A tryptophan, set among helices and short loops, was the most distinctive residue of the site on the target, a bacteriophage CI repressor-like protein from Marinobacter. The binder was a 120-residue nanobody (VHH).

Target sequence: MNSMSSEVDTVLSRMKKIFGVERDADLARALAISPQTLSSWRQRAAVPYALCAECAKTKGASLDWLLYGEGHMMRDKSASPATFNPNATGEDSVIRMQIYEILESLPHEDLEDILSEAAHRQRLRALEHRFETLQAQFFDNQESEGSMPSKKTA

Starting binder sequence: EVQLVESGGGLVQPGGSLTLSCAASGSIAQILRMAWYRQAPGKKRELVAEIGFLGETNYMDSVKGRFTISRDNAKNSVYLQMNSLRAEDTAVYYCAAFVLGDSPRSSFHWGQGTLVTVSS

Co-folded model of the target and the binder:
């Protein structure tokens, strides 16, 4: 079974949610592309990563959610008390576009290898996050009990 | 292959107006973003204005209120309306485009530039 075909259908379904539409014809209109272009992506099982990045940026959506279904659909505004500035996040945006351009130049077997490595890295980051959370909870308990690690001077 | 052709550059007096045009041709599913950059003698190339395919715009501070970027999706074209021109606007202006093809591969393209001279 071609898992890339299933992936593109899922991504386009999430794209429809970002644009508030239900039909491919409505999505193609919102993206200002031909319906034949959209259909071609489904037939080739080709995810339009650069388009996804631009749509996520413009709509304030999470690219991780759009591509992988992970996290929240919209970026968290509560973590940014200052006025949102696209230029302040522009470095990540540029890096993401460079990555997507490279991915679009690679053959299928390389993409499968990259996907596997990216998923592995993602799992490692999740474990690191859980460890950091547990460590913070541990230090909070130690601070509550007034305990300090002692290190004797030589 | 995608090609960008700029036009509309020239000599204009301070306070004058000029419209730059850039037309993209080739196999294009969508132009995700178009931009105008400029490079004055002895300076680094800098972003002047950009416009995304959903119409969002961004401008460098020194041109806000004087320059207007717009695009015509049917013609695959971007325009830069430059009003209240100043000597410091003298530069070679470059069109840039981030283009989505049918495959849907993406690619970044530059035009060859058009000279704008603001002089009395």
């Amino acid at each position: 079974m071609n898992s890339m075909s299933s992936e593109v259908d899922t991504v386009l379904s999430r794209m429809k949610k970002i644009f508030g539409v239900e039909r491919d014809a409505d999505l193609a209109r919102a993206l200002a592309i031909s319906p034949q272009t959209l259909s071609s992506w489904r037939q080739r099982a080709a995810v339009p990563y650069a388009l996804c990045a631009e749509c996520a940026k413009t709509k304030g959506a999470s690219l991780d959610w759009l591509l992988y279904g992970e996290g929240h659909m919209m970026r968290d505004k509560s973590a940014s008390p200052a006025t949102f500035n696209p230029n302040a996040t522009g470095e990540d945006s540029v890096i993401r576009m460079q990555i997507y351009e490279i991915l679009e130049s690679l053959p299928h077997e390389d993409l499968e290898d990259i996907l596997s490595e990216a998923a592995h890295r993602q799992r490692l980051r999740a474990l690191e996050h859980r460890f950091e959370t547990l460590q913070a909870q541990f230090f909070d308990n130690q601070e509550s009990e007034g305990s300090m690690p002692s290190k004797k001077t030589a | 292959e995608v090609q960008l052709v700029e036009s509309g550059g020239g000599l204009v007096q301070p306070g004058g107006s000029l419209t730059l045009s850039c037309a993209a041709s080739g196999s294009i599913a969508q132009i995700l973003r178009m931009a105008w950059y400029r490079q004055a003698p002895g300076k680094k190339r800098e972003l002047v204005a950009e416009i995304g395919f959903l119409g969002e715009t961004n401008y460098m501070d020194s041109v806000k209120g004087r320059f207007t970027i717009s695009r015509d999706n049917a013609k695959n074209s971007v325009y830069l309306q430059m009003n209240s021109l100043r000597a410091e606007d003298t530069a070679v202006y470059y069109c840039a485009a981030f283009v989505l093809g049918d495959s849907p591969r993406s690619s970044f393209h530059w035009g060859q530039g058009t000279l704008v001279t603001v002089s009395s």

Residues were numbered sequentially along each chain, without an antibody numbering scheme. At the start, binder CDR3 lay against the tryptophan, target W41. CDR2 covered target F19, L31, L51 and C55, and CDR1 reached both target A32 and target E54.

Each candidate was made from, and compared with, the best design so far, called the template. All structures and binding outcomes were computer predictions, and none was measured.

L54R, in CDR2, gave weaker predicted binding than the template. Binder L54 had rested against target F19 and T58, whereas the arginine variant could not be placed reliably. A long, charged side chain was probably a poor match for this largely nonpolar patch.

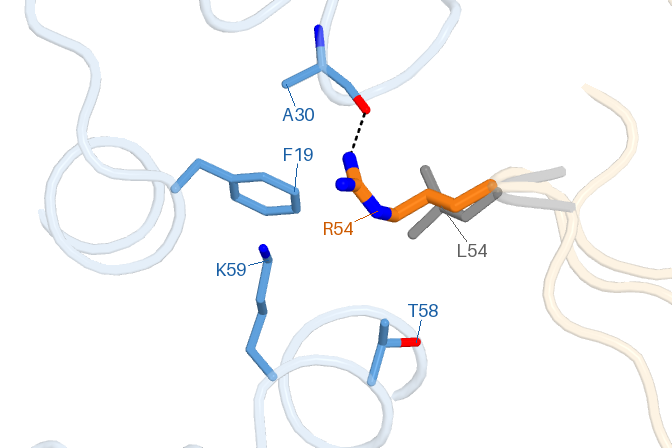
Binder substitution L54R, with the old side chain in gray, the new one in orange, and target F19, A30, T58 and K59 in blue. These views use one predicted model apiece and draw its polar contacts as dashes; some don't hold up in repeat predictions, and the text doesn't count them.

The model suggested that Q30K, in CDR1, greatly hindered recognition of the target. Binder Q30 had hydrogen-bonded to the backbone of target L31 and A32, and with lysine no dependable complex emerged. The glutamine amide can both donate and accept hydrogen bonds, in a geometry that lysine presumably could not reproduce.

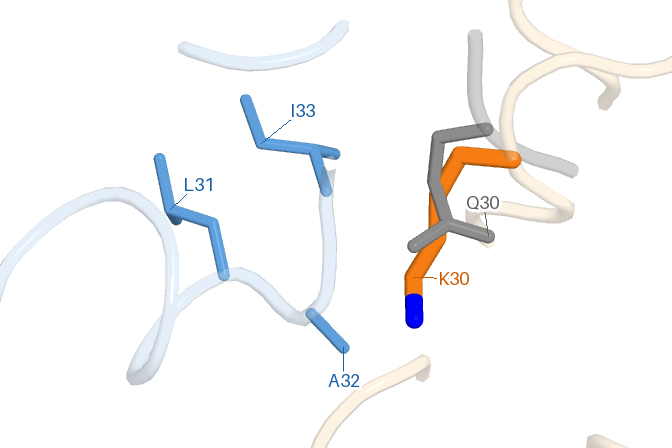
Binder substitution Q30K beside target L31, A32 and I33.

The D102V candidate was predicted to be a roughly equivalent binder and was not adopted. In CDR3, binder D102 had made backbone hydrogen bonds with target W41 and R44. In a shifted pose, valine kept the bond to W41, lost the one to R44 and leaned against target T37, so the gain may have offset the loss.

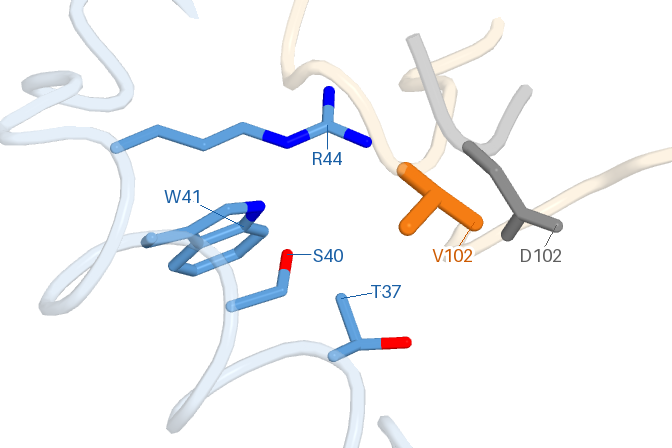
Binder substitution D102V with target T37, S40, W41 and R44.

The substitution L54V was computed to destabilize binding. Valine still touched target T58 but no longer reached target F19. The binder shifted, bringing its F53 against target E54 and its F98 against target Y100, without making up the difference. Together with the arginine result, this suggested that binder position 54 needed both nonpolar character and the reach of leucine.

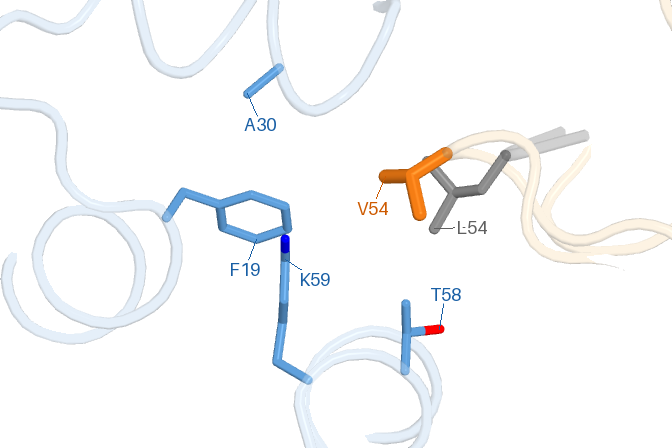
Binder substitution L54V near target F19, A30, T58 and K59.

N58G, in CDR2, seemed about neutral for predicted binding, and the template was unchanged. Neither asparagine nor glycine made a persistent contact with the target, consistent with a position outside the working interface.

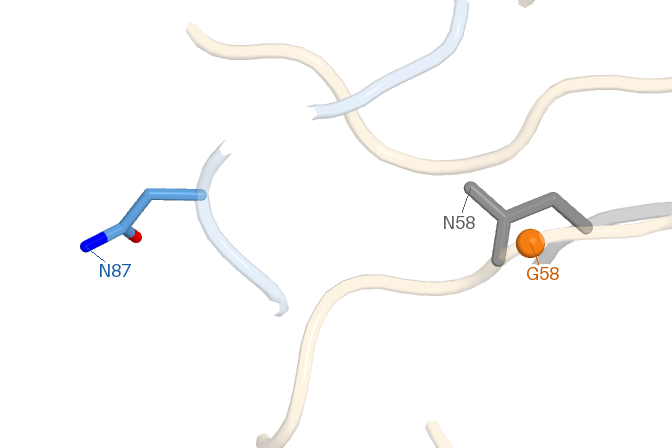
Binder substitution N58G, shown with target N87.

Compared with the template, P104A bound more strongly in the prediction and was carried forward. This CDR3 residue sat against target W41, A46 and P48 both before and after, so the contacts alone did not explain the gain. The smaller side chain, or release of the backbone constraint imposed by proline, may have let the loop settle more comfortably.

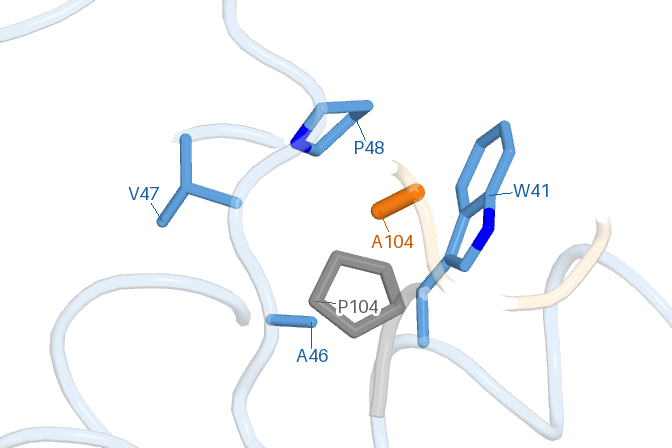
Binder substitution P104A with target W41, A46, V47 and P48.

Modelling indicated that L100T/S103G, both in CDR3, hindered recognition. Binder L100 had spanned target W41 and L51, but threonine retained only W41 and the pose moved. Binder residue 103 merely grazed target W41, R44 and A46, as either serine or glycine. The lost hydrophobic bridge was a plausible cause, although added flexibility from glycine could not be excluded.

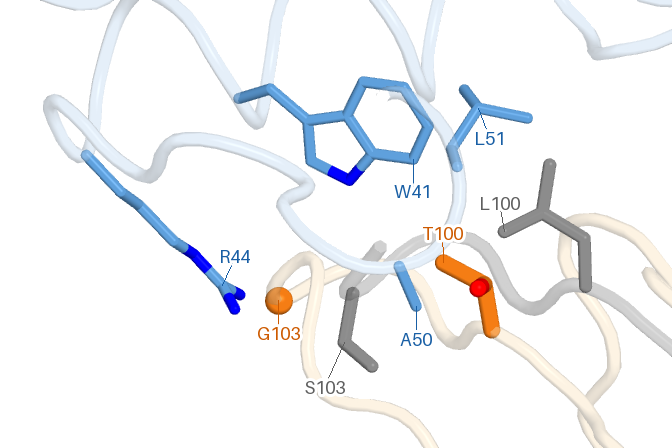
Binder substitutions L100T/S103G with target W41, R44, A50 and L51.

For the R33Y candidate, the prediction was a severely impaired binder. In CDR1, binder R33 had formed a salt bridge with target E54, despite lying near the positive charge of target K57. Tyrosine gave up that pairing and lay against target V94 instead. The salt bridge was apparently worth more than the new nonpolar contact and any relief from repulsion.

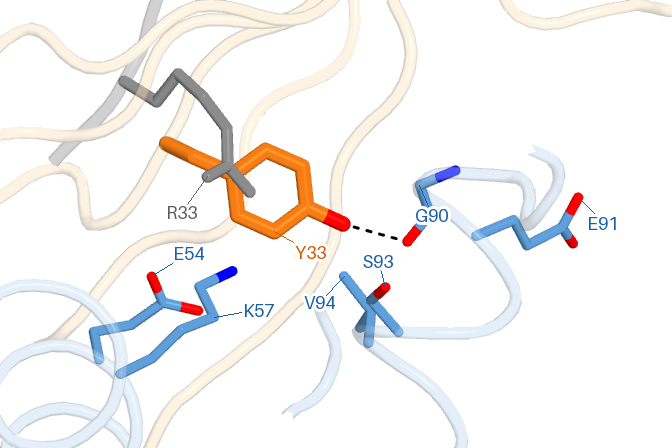
Binder substitution R33Y among target residues including E54, K57, E91 and V94.

The paired change G101W/S106Y was modelled as strongly destabilizing for binding. In the template's CDR3, G101 had only brushed target W41, and S106 had done the same to target A50. With both aromatics present, no reliable binding mode was found. There may have been too little room for the rings, though neither substitution could be singled out.

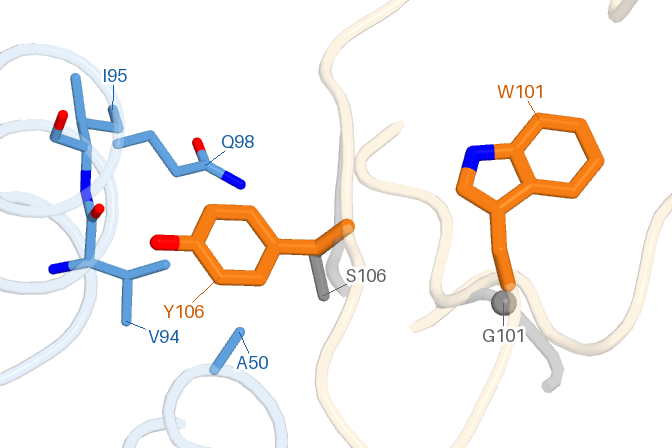
Binder substitutions G101W/S106Y, overlaid on the template's pose, with target A50, V94, I95 and Q98.

A104V appeared to hurt predicted binding. Valine met the same target residues as alanine, namely W41, A46 and P48, but its CDR3 neighbours suffered. Binder L100 lost contact with target L51, and binder D102 lost a hydrogen bond to target T37 and a backbone hydrogen bond to target W41. With alanine outperforming both proline and valine, the position seemed to suit a very small side chain.

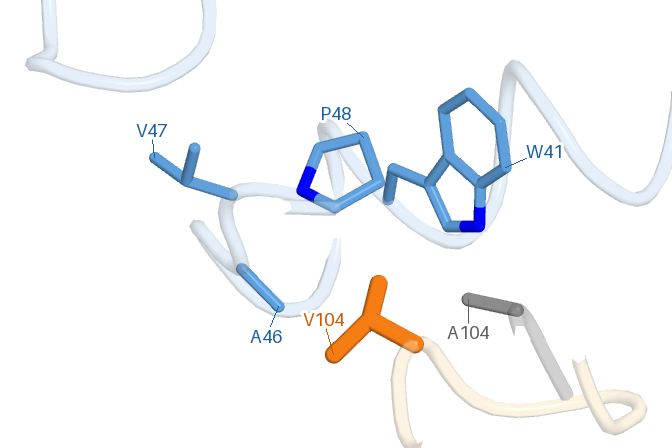
Binder substitution A104V with target W41, A46, V47 and P48.

Against the template, F98H/S106R gave weaker computed binding. In CDR3, binder F98 had rested on target A50, whereas histidine contacted target M97. Arginine at binder position 106 now lay against A50, which serine had scarcely touched. Covering a nonpolar spot with a charged residue in place of a phenyl ring may have been unfavorable, but the two effects were not separated.

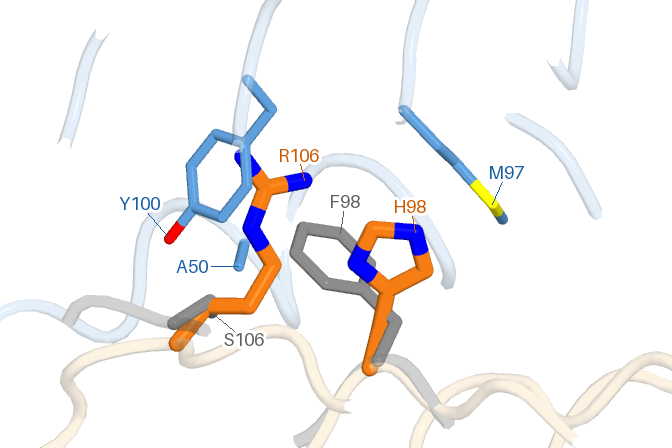
Binder substitutions F98H/S106R, with the template overlaid on the new pose, near target A50, M97 and Y100.

According to the model, A29L in CDR1 greatly hindered recognition. Binder A29 had made only glancing contact with target A32, I33 and T37, and the leucine variant had no well-defined placement. Light contact did not necessarily mean spare room, and leucine probably crowded this edge of the site.

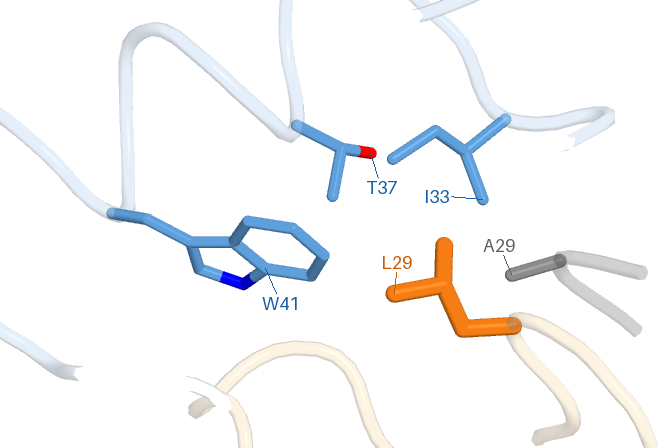
Binder substitution A29L beside target I33, T37 and W41.

The F53A candidate emerged as a much poorer binder in the prediction. Binder F53, in CDR2, had nestled against target L31, L51 and C55, while alanine held no lasting contact. The ring most likely served as a hydrophobic anchor that a methyl group could not replace.

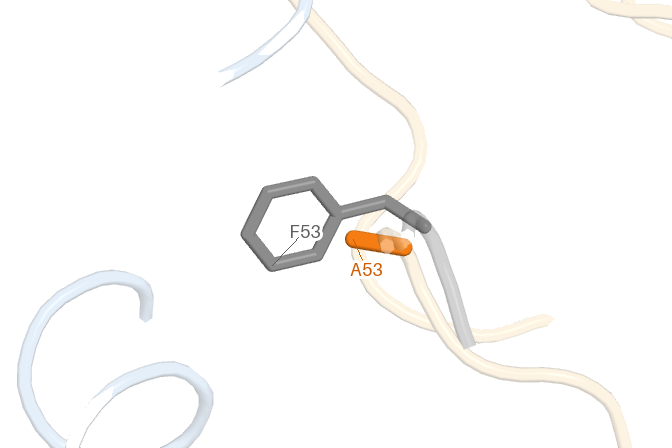
Binder substitution F53A, with the template overlaid on the new pose and no target residue near enough to be drawn.

The change S103D was predicted to stabilize binding and joined P104A in the template. Serine at this CDR3 position had only skimmed target W41, R44 and A46, whereas aspartate settled against R44. A negative charge beside that arginine was plausibly favorable, although no salt bridge was seen.

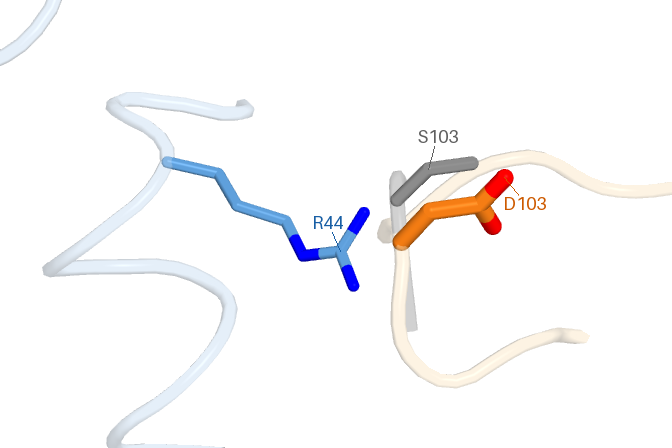
Binder substitution S103D and target R44, with the template overlaid on the new pose.

R33D/F53W seemed to hurt modelled binding badly. Aspartate at binder position 33 replaced the salt bridge to target E54 with a close approach of two negative charges. Tryptophan at binder position 53 kept the contacts with target L31, L51 and C55 and added E54. The pose shifted, and binder Q30 lost its hydrogen bond to the backbone of target L31. Loss of the salt bridge fitted the R33Y result, but the larger ring might also have contributed.

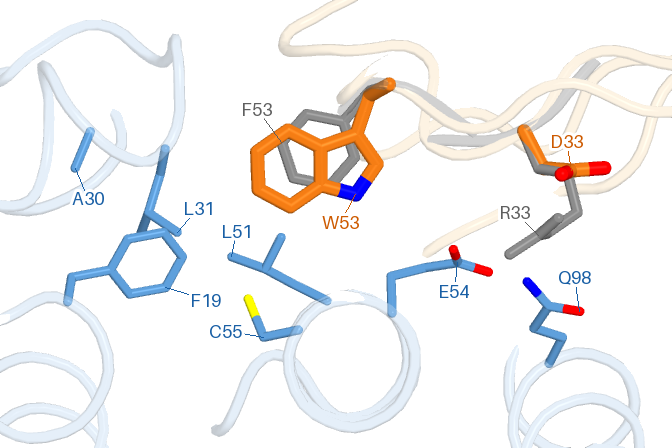
Binder substitutions R33D/F53W, with the template overlaid on the new pose, among target residues including L31, L51, E54 and C55.

Relative to the template, F98K/L100Y was predicted to bind far more weakly. Binder F98 had covered target A50, and binder L100 had bridged target W41 and L51, but the variant could not be positioned with confidence. Adding a charge and a larger, more polar side chain to CDR3 probably disrupted this nonpolar contact, with the share of each unknown.

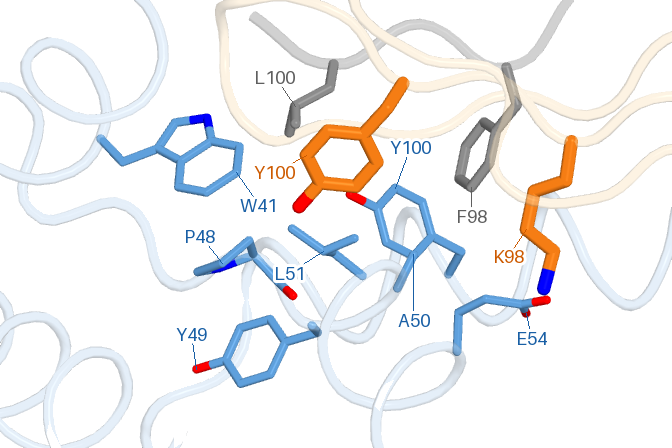
Binder substitutions F98K/L100Y with target residues including W41, P48, A50 and L51.

The model suggested that E50Y/G52T, both in CDR2, enhanced recognition, and the pair was kept. Neither original residue had engaged the target consistently. Binder Y50 lay against target E91 and hydrogen-bonded to it, while binder T52 lightly touched target E54. Binder R33 gained close contact with target E54 and a salt bridge to target E91, binder L54 reached target C55, and binder E56 no longer sat near the like charge of target E54. Removing an acid near target glutamates may have helped, but neither substitution was tested alone.

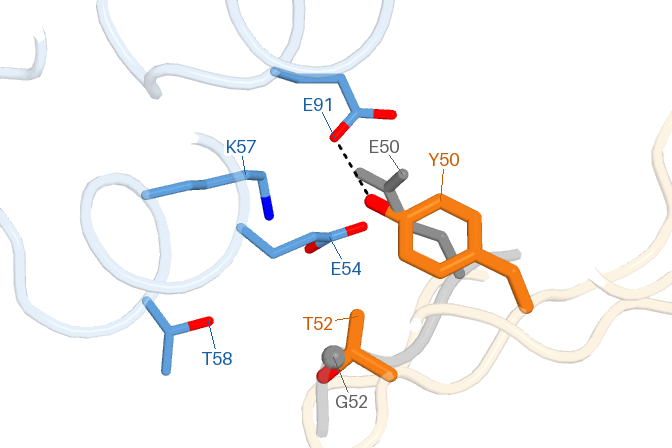
Binder substitutions E50Y/G52T with target E54, K57, T58 and E91.

The substitution S106L was computed to be strongly destabilizing for binding. In this template, binder S106 in CDR3 made a backbone hydrogen bond with target E101, and the leucine variant yielded no trustworthy pose. Because a backbone bond need not depend on the side chain, crowding or an altered loop shape was the likelier cause. The earlier candidates with tyrosine or arginine here agreed with that reading, although each carried a second substitution.

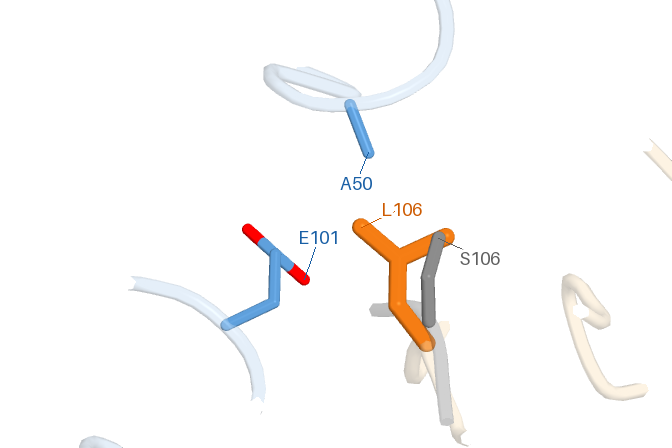
Binder substitution S106L, overlaid on the template's pose, with target A50 and E101.

The best design overall carried E50Y/G52T/S103D/P104A. Its predicted binding was far better than that of the starting nanobody, and its interface was modelled with confidence.

Final binder sequence: EVQLVESGGGLVQPGGSLTLSCAASGSIAQILRMAWYRQAPGKKRELVAYITFLGETNYMDSVKGRFTISRDNAKNSVYLQMNSLRAEDTAVYYCAAFVLGDDARSSFHWGQGTLVTVSS

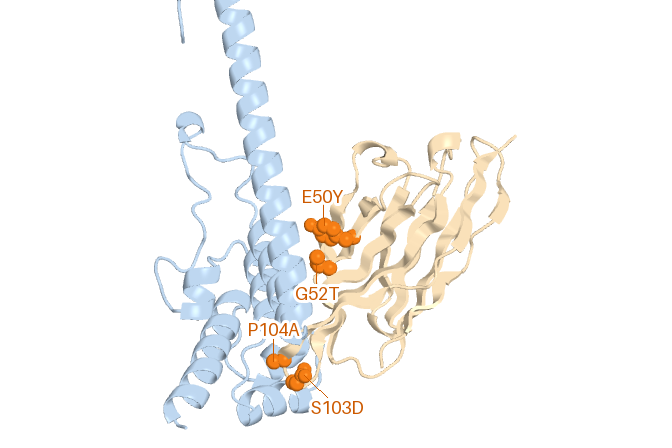
The whole final complex, with the target in pale blue, the binder in pale orange and the side chains of E50Y/G52T/S103D/P104A as orange spheres.

Taken together, the predictions favored well-fitted hydrophobic side chains on the target's nonpolar surface. These were binder F53 on target L31, L51 and C55, and binder L54 reaching target F19. Binder L100, across target W41 and L51, and binder F98 also appeared worth keeping, although both were changed only in paired substitutions. Beside target W41, the predictions preferred a small alanine at binder position 104 and an aspartate at 103 facing target R44.

Among polar contacts, they favored glutamine at binder position 30 for the backbone of target L31 and A32, and arginine at 33 for target E54 and E91. Binder Y50 and T52 were favored as a pair near the same two glutamates. Binder position 58 tolerated glycine, and 102 tolerated valine. The changes to avoid were shortening the hydrophobic anchors, placing a positive charge at binder position 30 or 54, removing the one at 33, and adding bulk at 29, 104, 106 and possibly 101, where small residues seemed to let the loops lie close to the target.